# A helical minibinder against an MPN domain-containing protein

The surface this binder covers lies mainly on two helical stretches of an MPN domain-containing protein from Sphingomonadaceae, where hydrophobic side chains sit among charged ones. Every structure here is computed, and every statement about binding is inferred from those models, not measured.

Target sequence: MIVAARDLAAVALRETLLGEPISLTGSAFRQYLASRLQGRREECVMVVFLTGEGLFIAEDIHVGTRQSTCELPLRRTVRRAFDLDARRLVLVHNHPSGDPTPSVEDVRSTRKFRQVMSALEFALDDHFIVARSGIFSMSDNGLI

Starting binder, 71 residues: MTEKEKKKEELYKEAQEKKKKLYKEAKKAIRELRQGEGKISKEELFALLDILFDAIDVVLEFRREMKKALQ

In silico complex, binder last:
Amino acid sequence: MIVAARDLAAVALRETLLGEPISLTGSAFRQYLASRLQGRREECVMVVFLTGEGLFIAEDIHVGTRQSTCELPLRRTVRRAFDLDARRLVLVHNHPSGDPTPSVEDVRSTRKFRQVMSALEFALDDHFIVARSGIFSMSDNGLI
Amino acid sequence: MTEKEKKKEELYKEAQEKKKKLYKEAKKAIRELRQGEGKISKEELFALLDILFDAIDVVLEFRREMKKALQ
Repeated sequence: MIVAARDLAAVALRETLLGEPISLTGSAFRQYLASRLQGRREECVMVVFLTGEGLFIAEDIHVGTRQSTCELPLRRTVRRAFDLDARRLVLVHNHPSGDPTPSVEDVRSTRKFRQVMSALEFALDDHFIVARSGIFSMSDNGLI
Repeated sequence: MTEKEKKKEELYKEAQEKKKKLYKEAKKAIRELRQGEGKISKEELFALLDILFDAIDVVLEFRREMKKALQ
């Protein structure tokens, strides 16, 4: 019952994002990220695919195992981006610990991801970390 | 430096040069595909990207091996 209501809320939030450029600082987008990733026990990486104008196209979620963190899915993401004719990307992952502060490895791997994407003519707009205590934006904090 | 280590370093430099060339080819191919010139298909681009990612993986493996050797 509660899970079904949350799924419906996530679908409804997603619908409010369609048709207009995504506001990365907007509450609707951040509520959507929370609905998708907050409370998960495994680390997940979500990739949001956008048009050059910032319109939502699709999202993919990649789940890590309980024994390891989820790696940034570079090869899969590039192929998917071309299949979707996406031009801009947003990375999102969660910290089950409840602390949204990025690790040194989070920042390093994000910068590598951004470097490859830029070289292949994509833009990485931001990387968000979702946790119970809040959401951290790497771009807002000057990390990318 | 042993002959084996010298050979590894040469292979690493070759992998780096291949990676650089593949990035240039990939960027050109992406621009042509997006402009609709019809010179390259999406599948041909994916084949080129697979080779590029393989080259990236090779370079990263060499870097990991050299990092271990220096510790």

One target stretch presents L74, V78 and F82 alongside R75 and R79. The other presents V116, A119 and L120, followed by E121 in a loop. Two binder helices lie across them. Below, residues numbered above 71 belong to the target and the rest to the binder. Each variant is compared with the working design, the best so far.

## The first helix beside target F82

The first variant, I30→L with D50→W, is expected to be a much weaker binder. In the start, I30 rests against target F82 and L120, and D50 forms a salt bridge with R79. Tryptophan cannot supply that charge, but the variant has no reliably modelled placement, so neither substitution can be singled out.

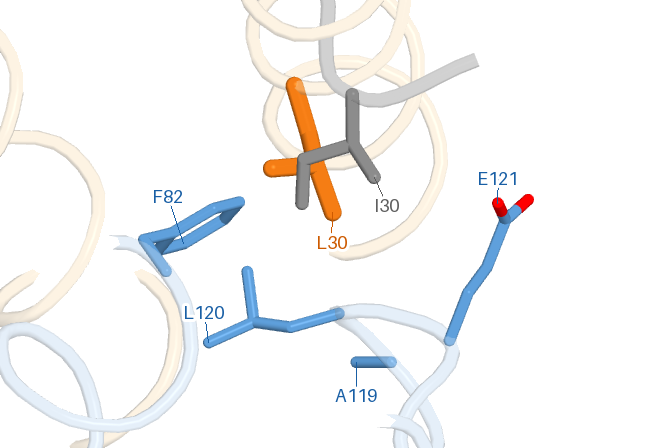
I30→L near target F82, L120 and E121, with the old side chain gray, the new one orange and target residues blue. The close-ups each come from a single predicted structure, whose polar contacts are dashed; a bond that most other predictions lack is treated as absent in the text.

R34→Q with F46→Y is predicted to weaken binding. R34 lies against target R87, a like charge, while F46 contacts R79 and F82. Any relief from removing the repulsion is not enough: the binding position becomes uncertain, and the starting design stays.

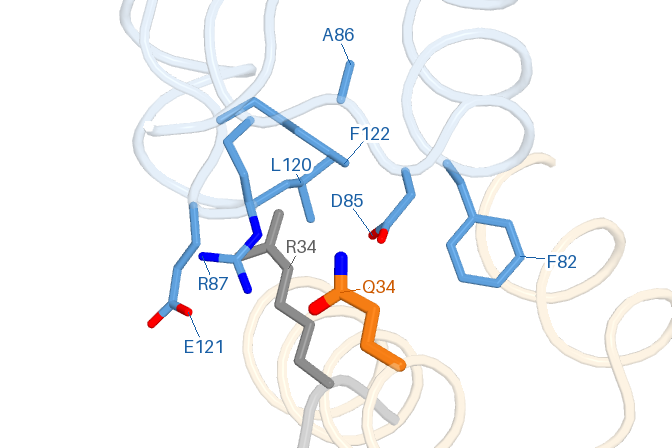
R34→Q near target F82, R87 and E121.

I30→T with V59→A comes out ahead in the prediction and becomes the working design. The smaller threonine keeps target F82 but lets go of L120, and position 59 has no lasting target contact either way. In this model R34 also forms a salt bridge with E121 and hydrogen bonds to the backbone of L120 and E121. A shorter neighbor may let it settle there, though the two substitutions are not tested separately.

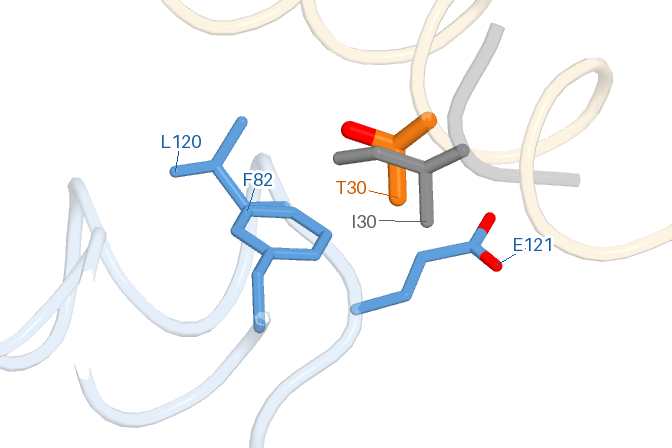
I30→T with target F82, L120 and E121.

Combining R34→Y, L45→N and F46→V is expected to hurt badly, and no convincing complex emerges. Tyrosine cannot reproduce the arginine's salt bridge to target E121. L45 and F46 both cover F82, and a polar amide and a short valine probably cover that ring poorly.

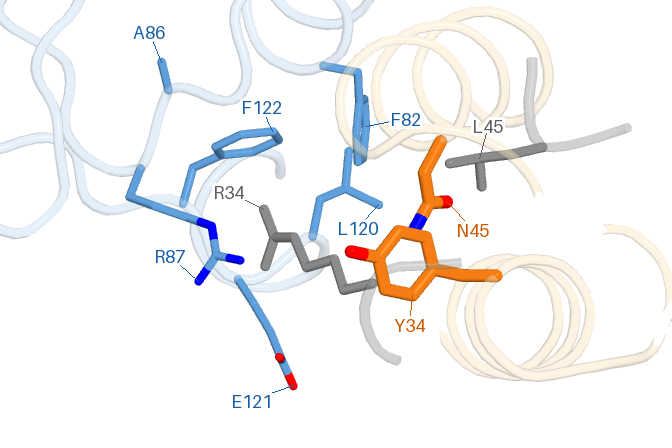
R34→Y and L45→N, laid onto the earlier pose, near target F82, R87 and E121.

The variant with T30→I, V58→P and A59→V is a poorer predicted binder. I30 regains target L120, and the binder shifts so that D50 pairs with R75 and F53 reaches L120. Positions 58 and 59 stay off the target. The added contacts do not explain the loss, which may reflect undoing the earlier gain or placing proline within a helix.

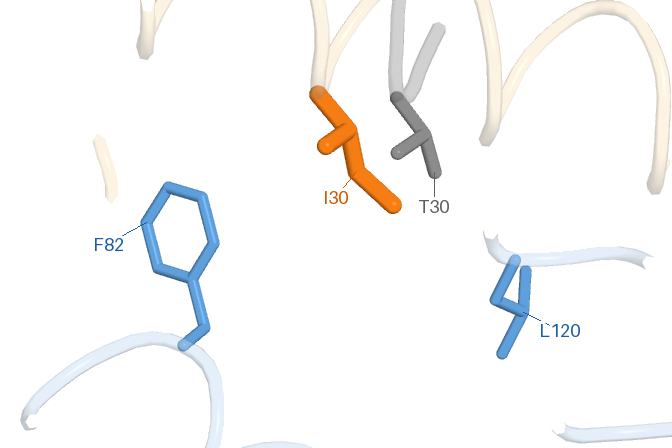
T30→I with target F82 and L120.

## The hydrophobic patches and their rim

L33→M with F53→A falls far behind in the prediction, leaving the binder without a dependable position. L33 touches target F82, while F53 lies against L74, R75 and V78. Alanine removes the whole ring and plausibly leaves a gap, although methionine may share the blame.

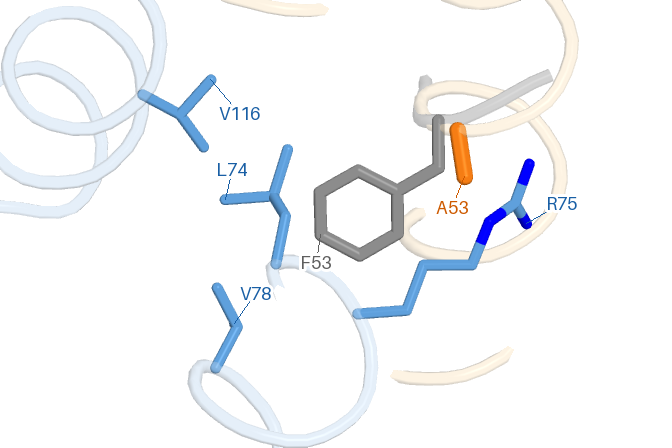
F53→A, laid onto the earlier pose, with target L74, R75, V78 and V116.

Y23→M with A26→V leaves predicted binding about the same, and neither is kept. Tyrosine contacts target V116 and A119, whereas methionine contacts Q115 and V116. Valine turns a glancing contact with L120 into packing. Meanwhile T30 trades F82 for E121, and K27 and R31 stop packing against E121, so gains and losses may cancel.

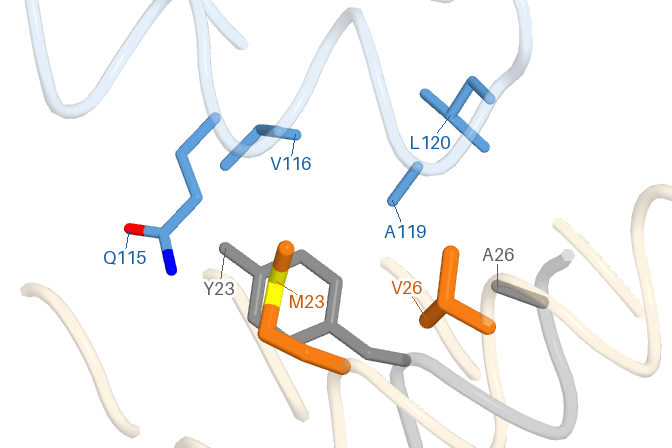
Y23→M and A26→V with target Q115, V116, A119 and L120.

Together, T30→Y, L33→P and R34→E are predicted to weaken binding sharply. T30 and L33 both touch target F82, and R34 pairs with E121. The new arrangement is unresolved, but each change carries a risk: tyrosine adds bulk, proline disrupts helices, and glutamate would repel E121.

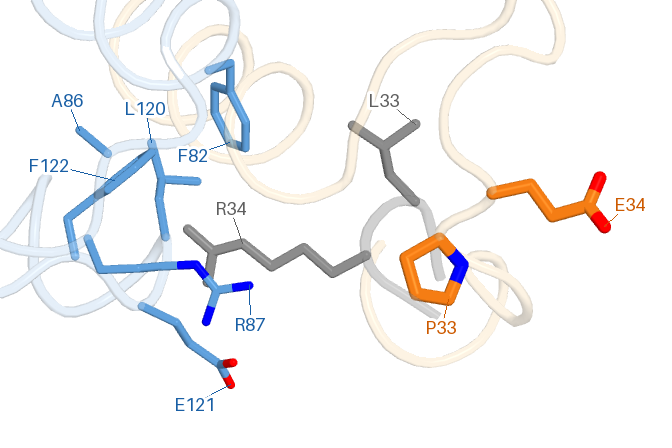
R34→E and L33→P, laid onto the earlier pose, near target F82, R87 and E121.

## The second helix over target L74, R75 and V78

L45→V with F53→Y gives a much poorer predicted binder, with no trustworthy docking. Valine shortens the side chain that reaches target F82. Tyrosine adds a hydroxyl to the ring lying on L74, R75 and V78, where it may lack room or a hydrogen-bonding partner.

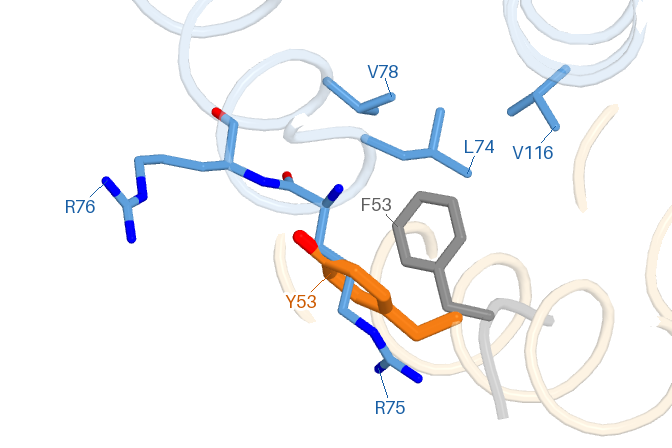
F53→Y, laid onto the earlier pose, with target L74, R75 and V78.

K42→E, F53→Y and I56→L together are expected to hurt severely. K42 forms a salt bridge with target D83, which glutamate would turn into a repulsion, and I56 only grazes K112 and V116. The model cannot place this variant securely. Tyrosine at 53 recurs, but again not alone.

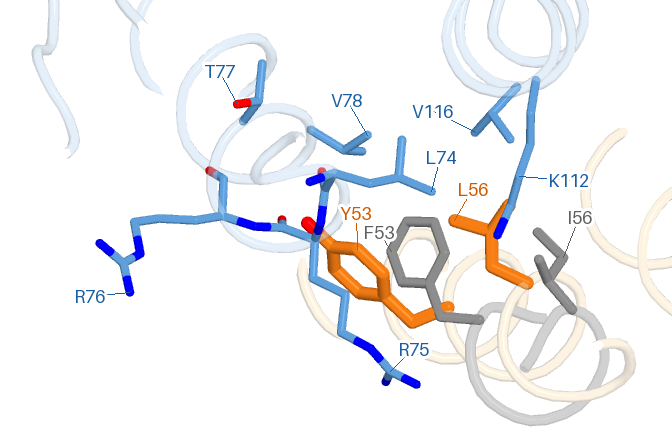
F53→Y and I56→L, laid onto the earlier pose, near target L74, R75, K112 and V116.

With K42→H, L49→F and F53→W, the binder is expected to be far weaker, and its placement is doubtful. Mostly uncharged histidine is a poor partner for target D83. L49, which contacts F82 and L120, grows at the same time as F53 one turn away, so crowding is a plausible cause.

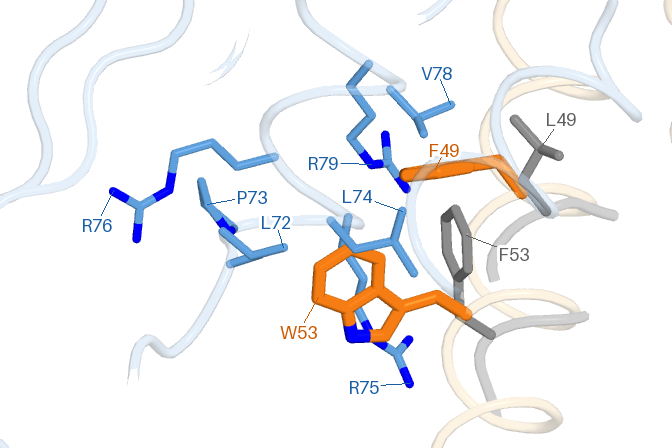
F53→W and L49→F, laid onto the earlier pose, near target L74, R75, V78 and R79.

## The loop at target E121

The combination R34→Y, L45→F and D50→N comes out far behind in the prediction. It removes the charges that pair with target E121 and R79 and enlarges a side chain resting on F82. With no reliable complex to inspect, the cost cannot be apportioned.

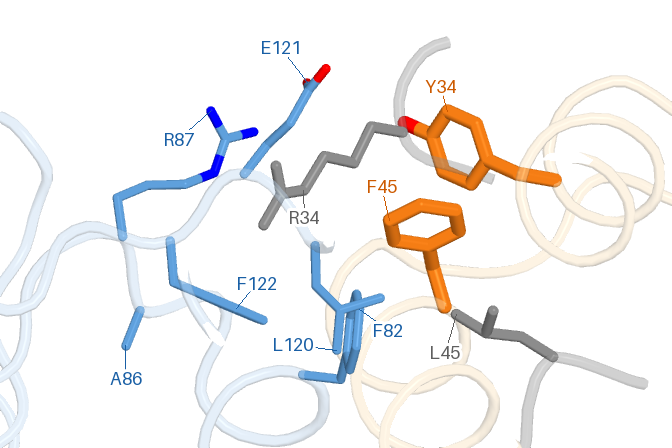
R34→Y and L45→F, laid onto the earlier pose, near target F82, R87 and E121.

R31→T with L60→Y makes no clear difference to predicted binding and is not carried forward. A hydrogen bond from threonine replaces the salt bridge from R31 to target E121. Tyrosine loses the leucine's contact with K112, and K27 leaves E121. These contacts appear dispensable here.

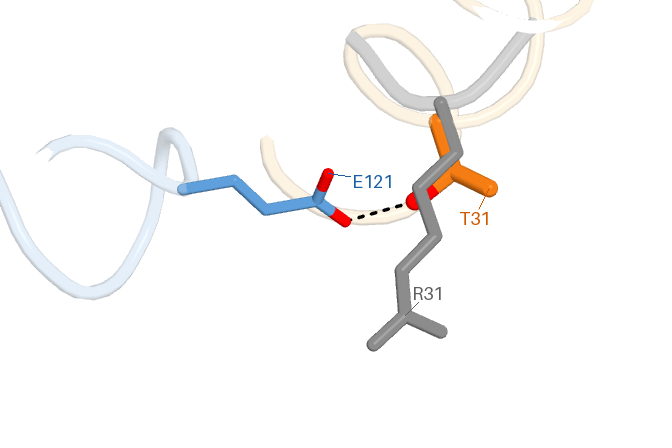
R31→T with target E121.

R34→K with F53→Y is predicted to weaken binding greatly, and the binder finds no settled position. Lysine keeps the charge but lacks the flat guanidinium group that lets arginine hydrogen-bond in several directions around target L120 and E121. Yet tyrosine over L74, R75 and V78 could account for the loss by itself.

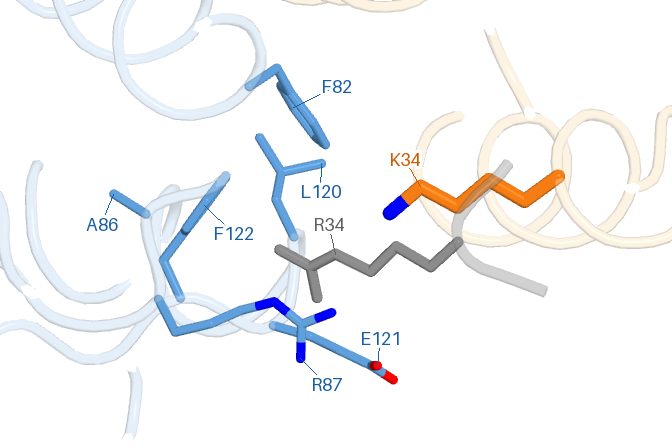
R34→K, laid onto the earlier pose, near target R87, L120 and E121.

## The helix bearing target K112

K19→E, Y23→M and R63→F together are expected to make a much stronger binder, which becomes the working design. K19 has no steady target contact, but glutamate forms a salt bridge with K112. M23 keeps V116 and A119 and adds Q115. Position 63 stays off the target, while neighboring R64 now pairs with E105, close to the like charge of R108. T30 gains E121 as K27 and R31 lose it.

Since Y23→M gives no gain when paired with A26→V, the new salt bridges are an attractive explanation, but no substitution is isolated.

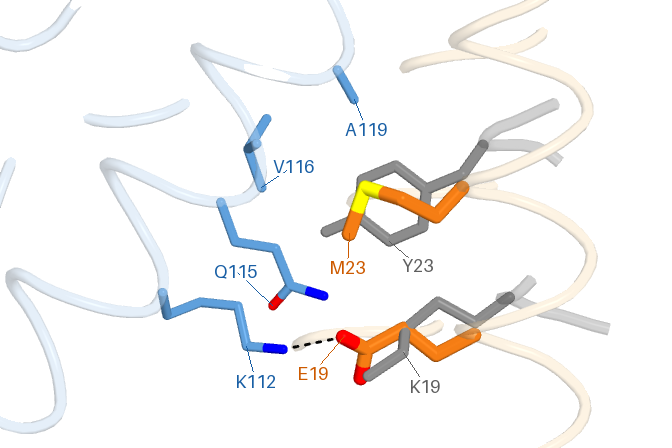
Y23→M and K19→E with target K112, Q115, V116 and A119.

## The center of the interface and its flank

L49→F, F53→A and I56→V yield a far poorer predicted binder. L49 touches target L120, and phenylalanine extends from there across L74, R75, V78 and V116. A53 retains only R75, and V56 keeps the contact with K112. The new ring takes over much of the surface F53 covered, apparently without replacing its contribution.

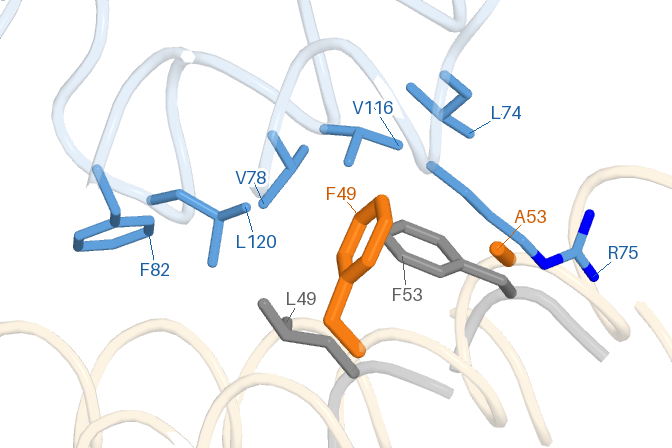
L49→F and F53→A with target L74, R75, V78, V116 and L120.

M23→W, F46→L and L60→E are expected to hurt considerably. Tryptophan trades target Q115 for L120, and leucine still touches R79 and F82. E60 gives up the leucine's packing on R108 and pairs with K112, while the E19–K112 and R64–E105 salt bridges and the I56 contact disappear. Losing these may outweigh the new polar contacts made by R34 and K42.

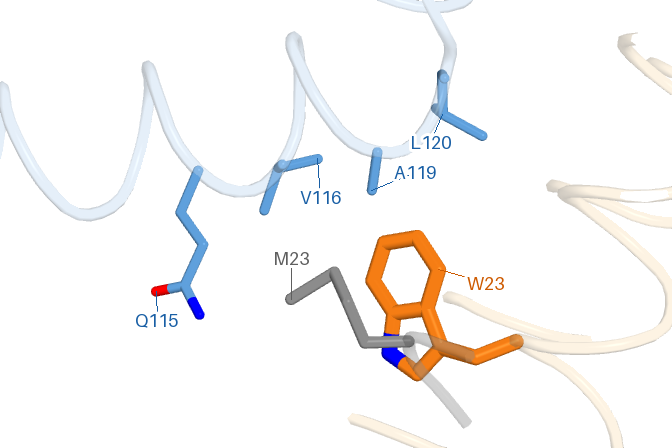
M23→W with target Q115, V116, A119 and L120.

The prediction puts L49→E with F53→L far behind. The binder adopts a different pose, in which position 49 no longer holds target L120 and position 53 has left L74, R75 and V78. Burying a carboxylate is costly, and doing so while removing the ring probably makes the original site unattractive.

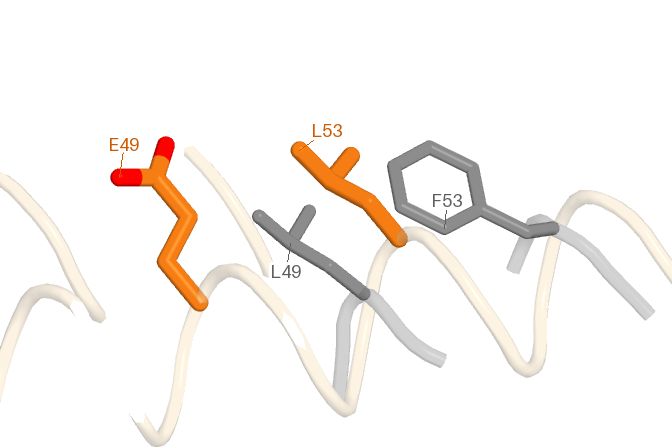
F53→L and L49→E, with the old binder laid onto the new pose and no target residue near enough to draw.

L49→F with F53→A is expected to give a weaker binder. F49 again spreads from target L120 over L74, R75, V78 and V116, and A53 keeps only R75. Touching the same residues from another helical turn seems an imperfect replacement. The loss is smaller than with I56→V included, suggesting that isoleucine contributes, although both it and valine contact K112.

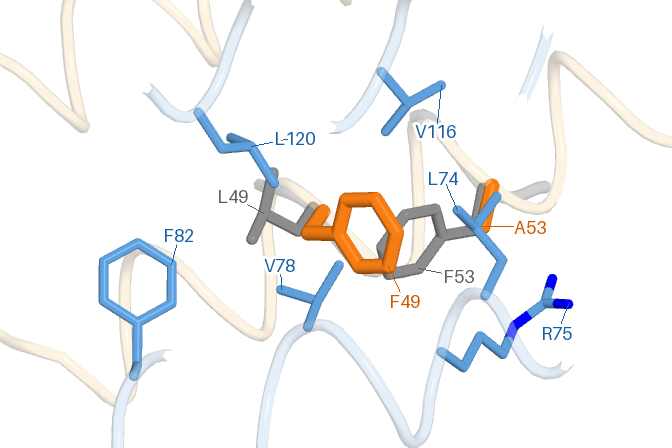
L49→F and F53→A with target L74, R75, V78, F82 and L120.

## The whole interface

The best design carries K19→E, Y23→M, I30→T, V59→A and R63→F. It is a far better predicted binder than the start, and its interface is modelled with confidence.

Final sequence: MTEKEKKKEELYKEAQEKEKKLMKEAKKATRELRQGEGKISKEELFALLDILFDAIDVALEFFREMKKALQ

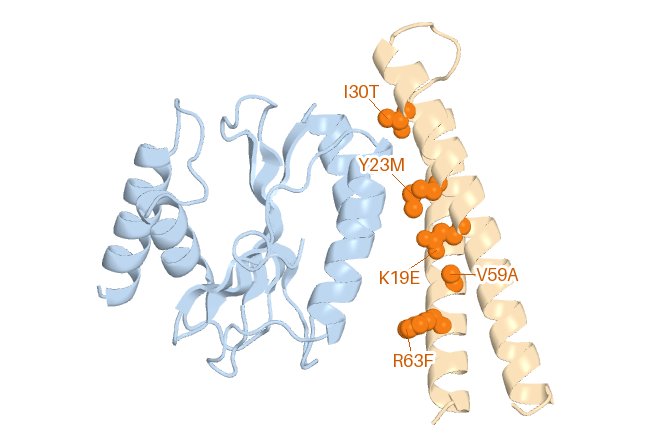
The final complex, with the target pale blue, the binder pale orange and side chains that differ from the start as orange spheres.

The predictions favor a hydrophobic center: phenylalanine at binder position 53 over target L74, R75 and V78, leucine at 49 against L120, and L45 and F46 covering F82. Along the other target helix, they favor flexible M23 on Q115, V116 and A119 and isoleucine at 56 on K112, with small T30 beside L120 and E121.

Around this center they favor complementary charges: E19 for target K112, R34 for E121 and the adjacent backbone, and R64 for E105. D54 and D57 pair with R75, though neither is varied.

Every variant that replaces F53, R34, L45, F46 or L49 is a poorer predicted binder, always in combination with other substitutions. On that evidence, the changes to avoid are resizing or relocating the central ring, putting polar groups on the hydrophobic patches, giving up the arginine at 34, and introducing proline into either helix.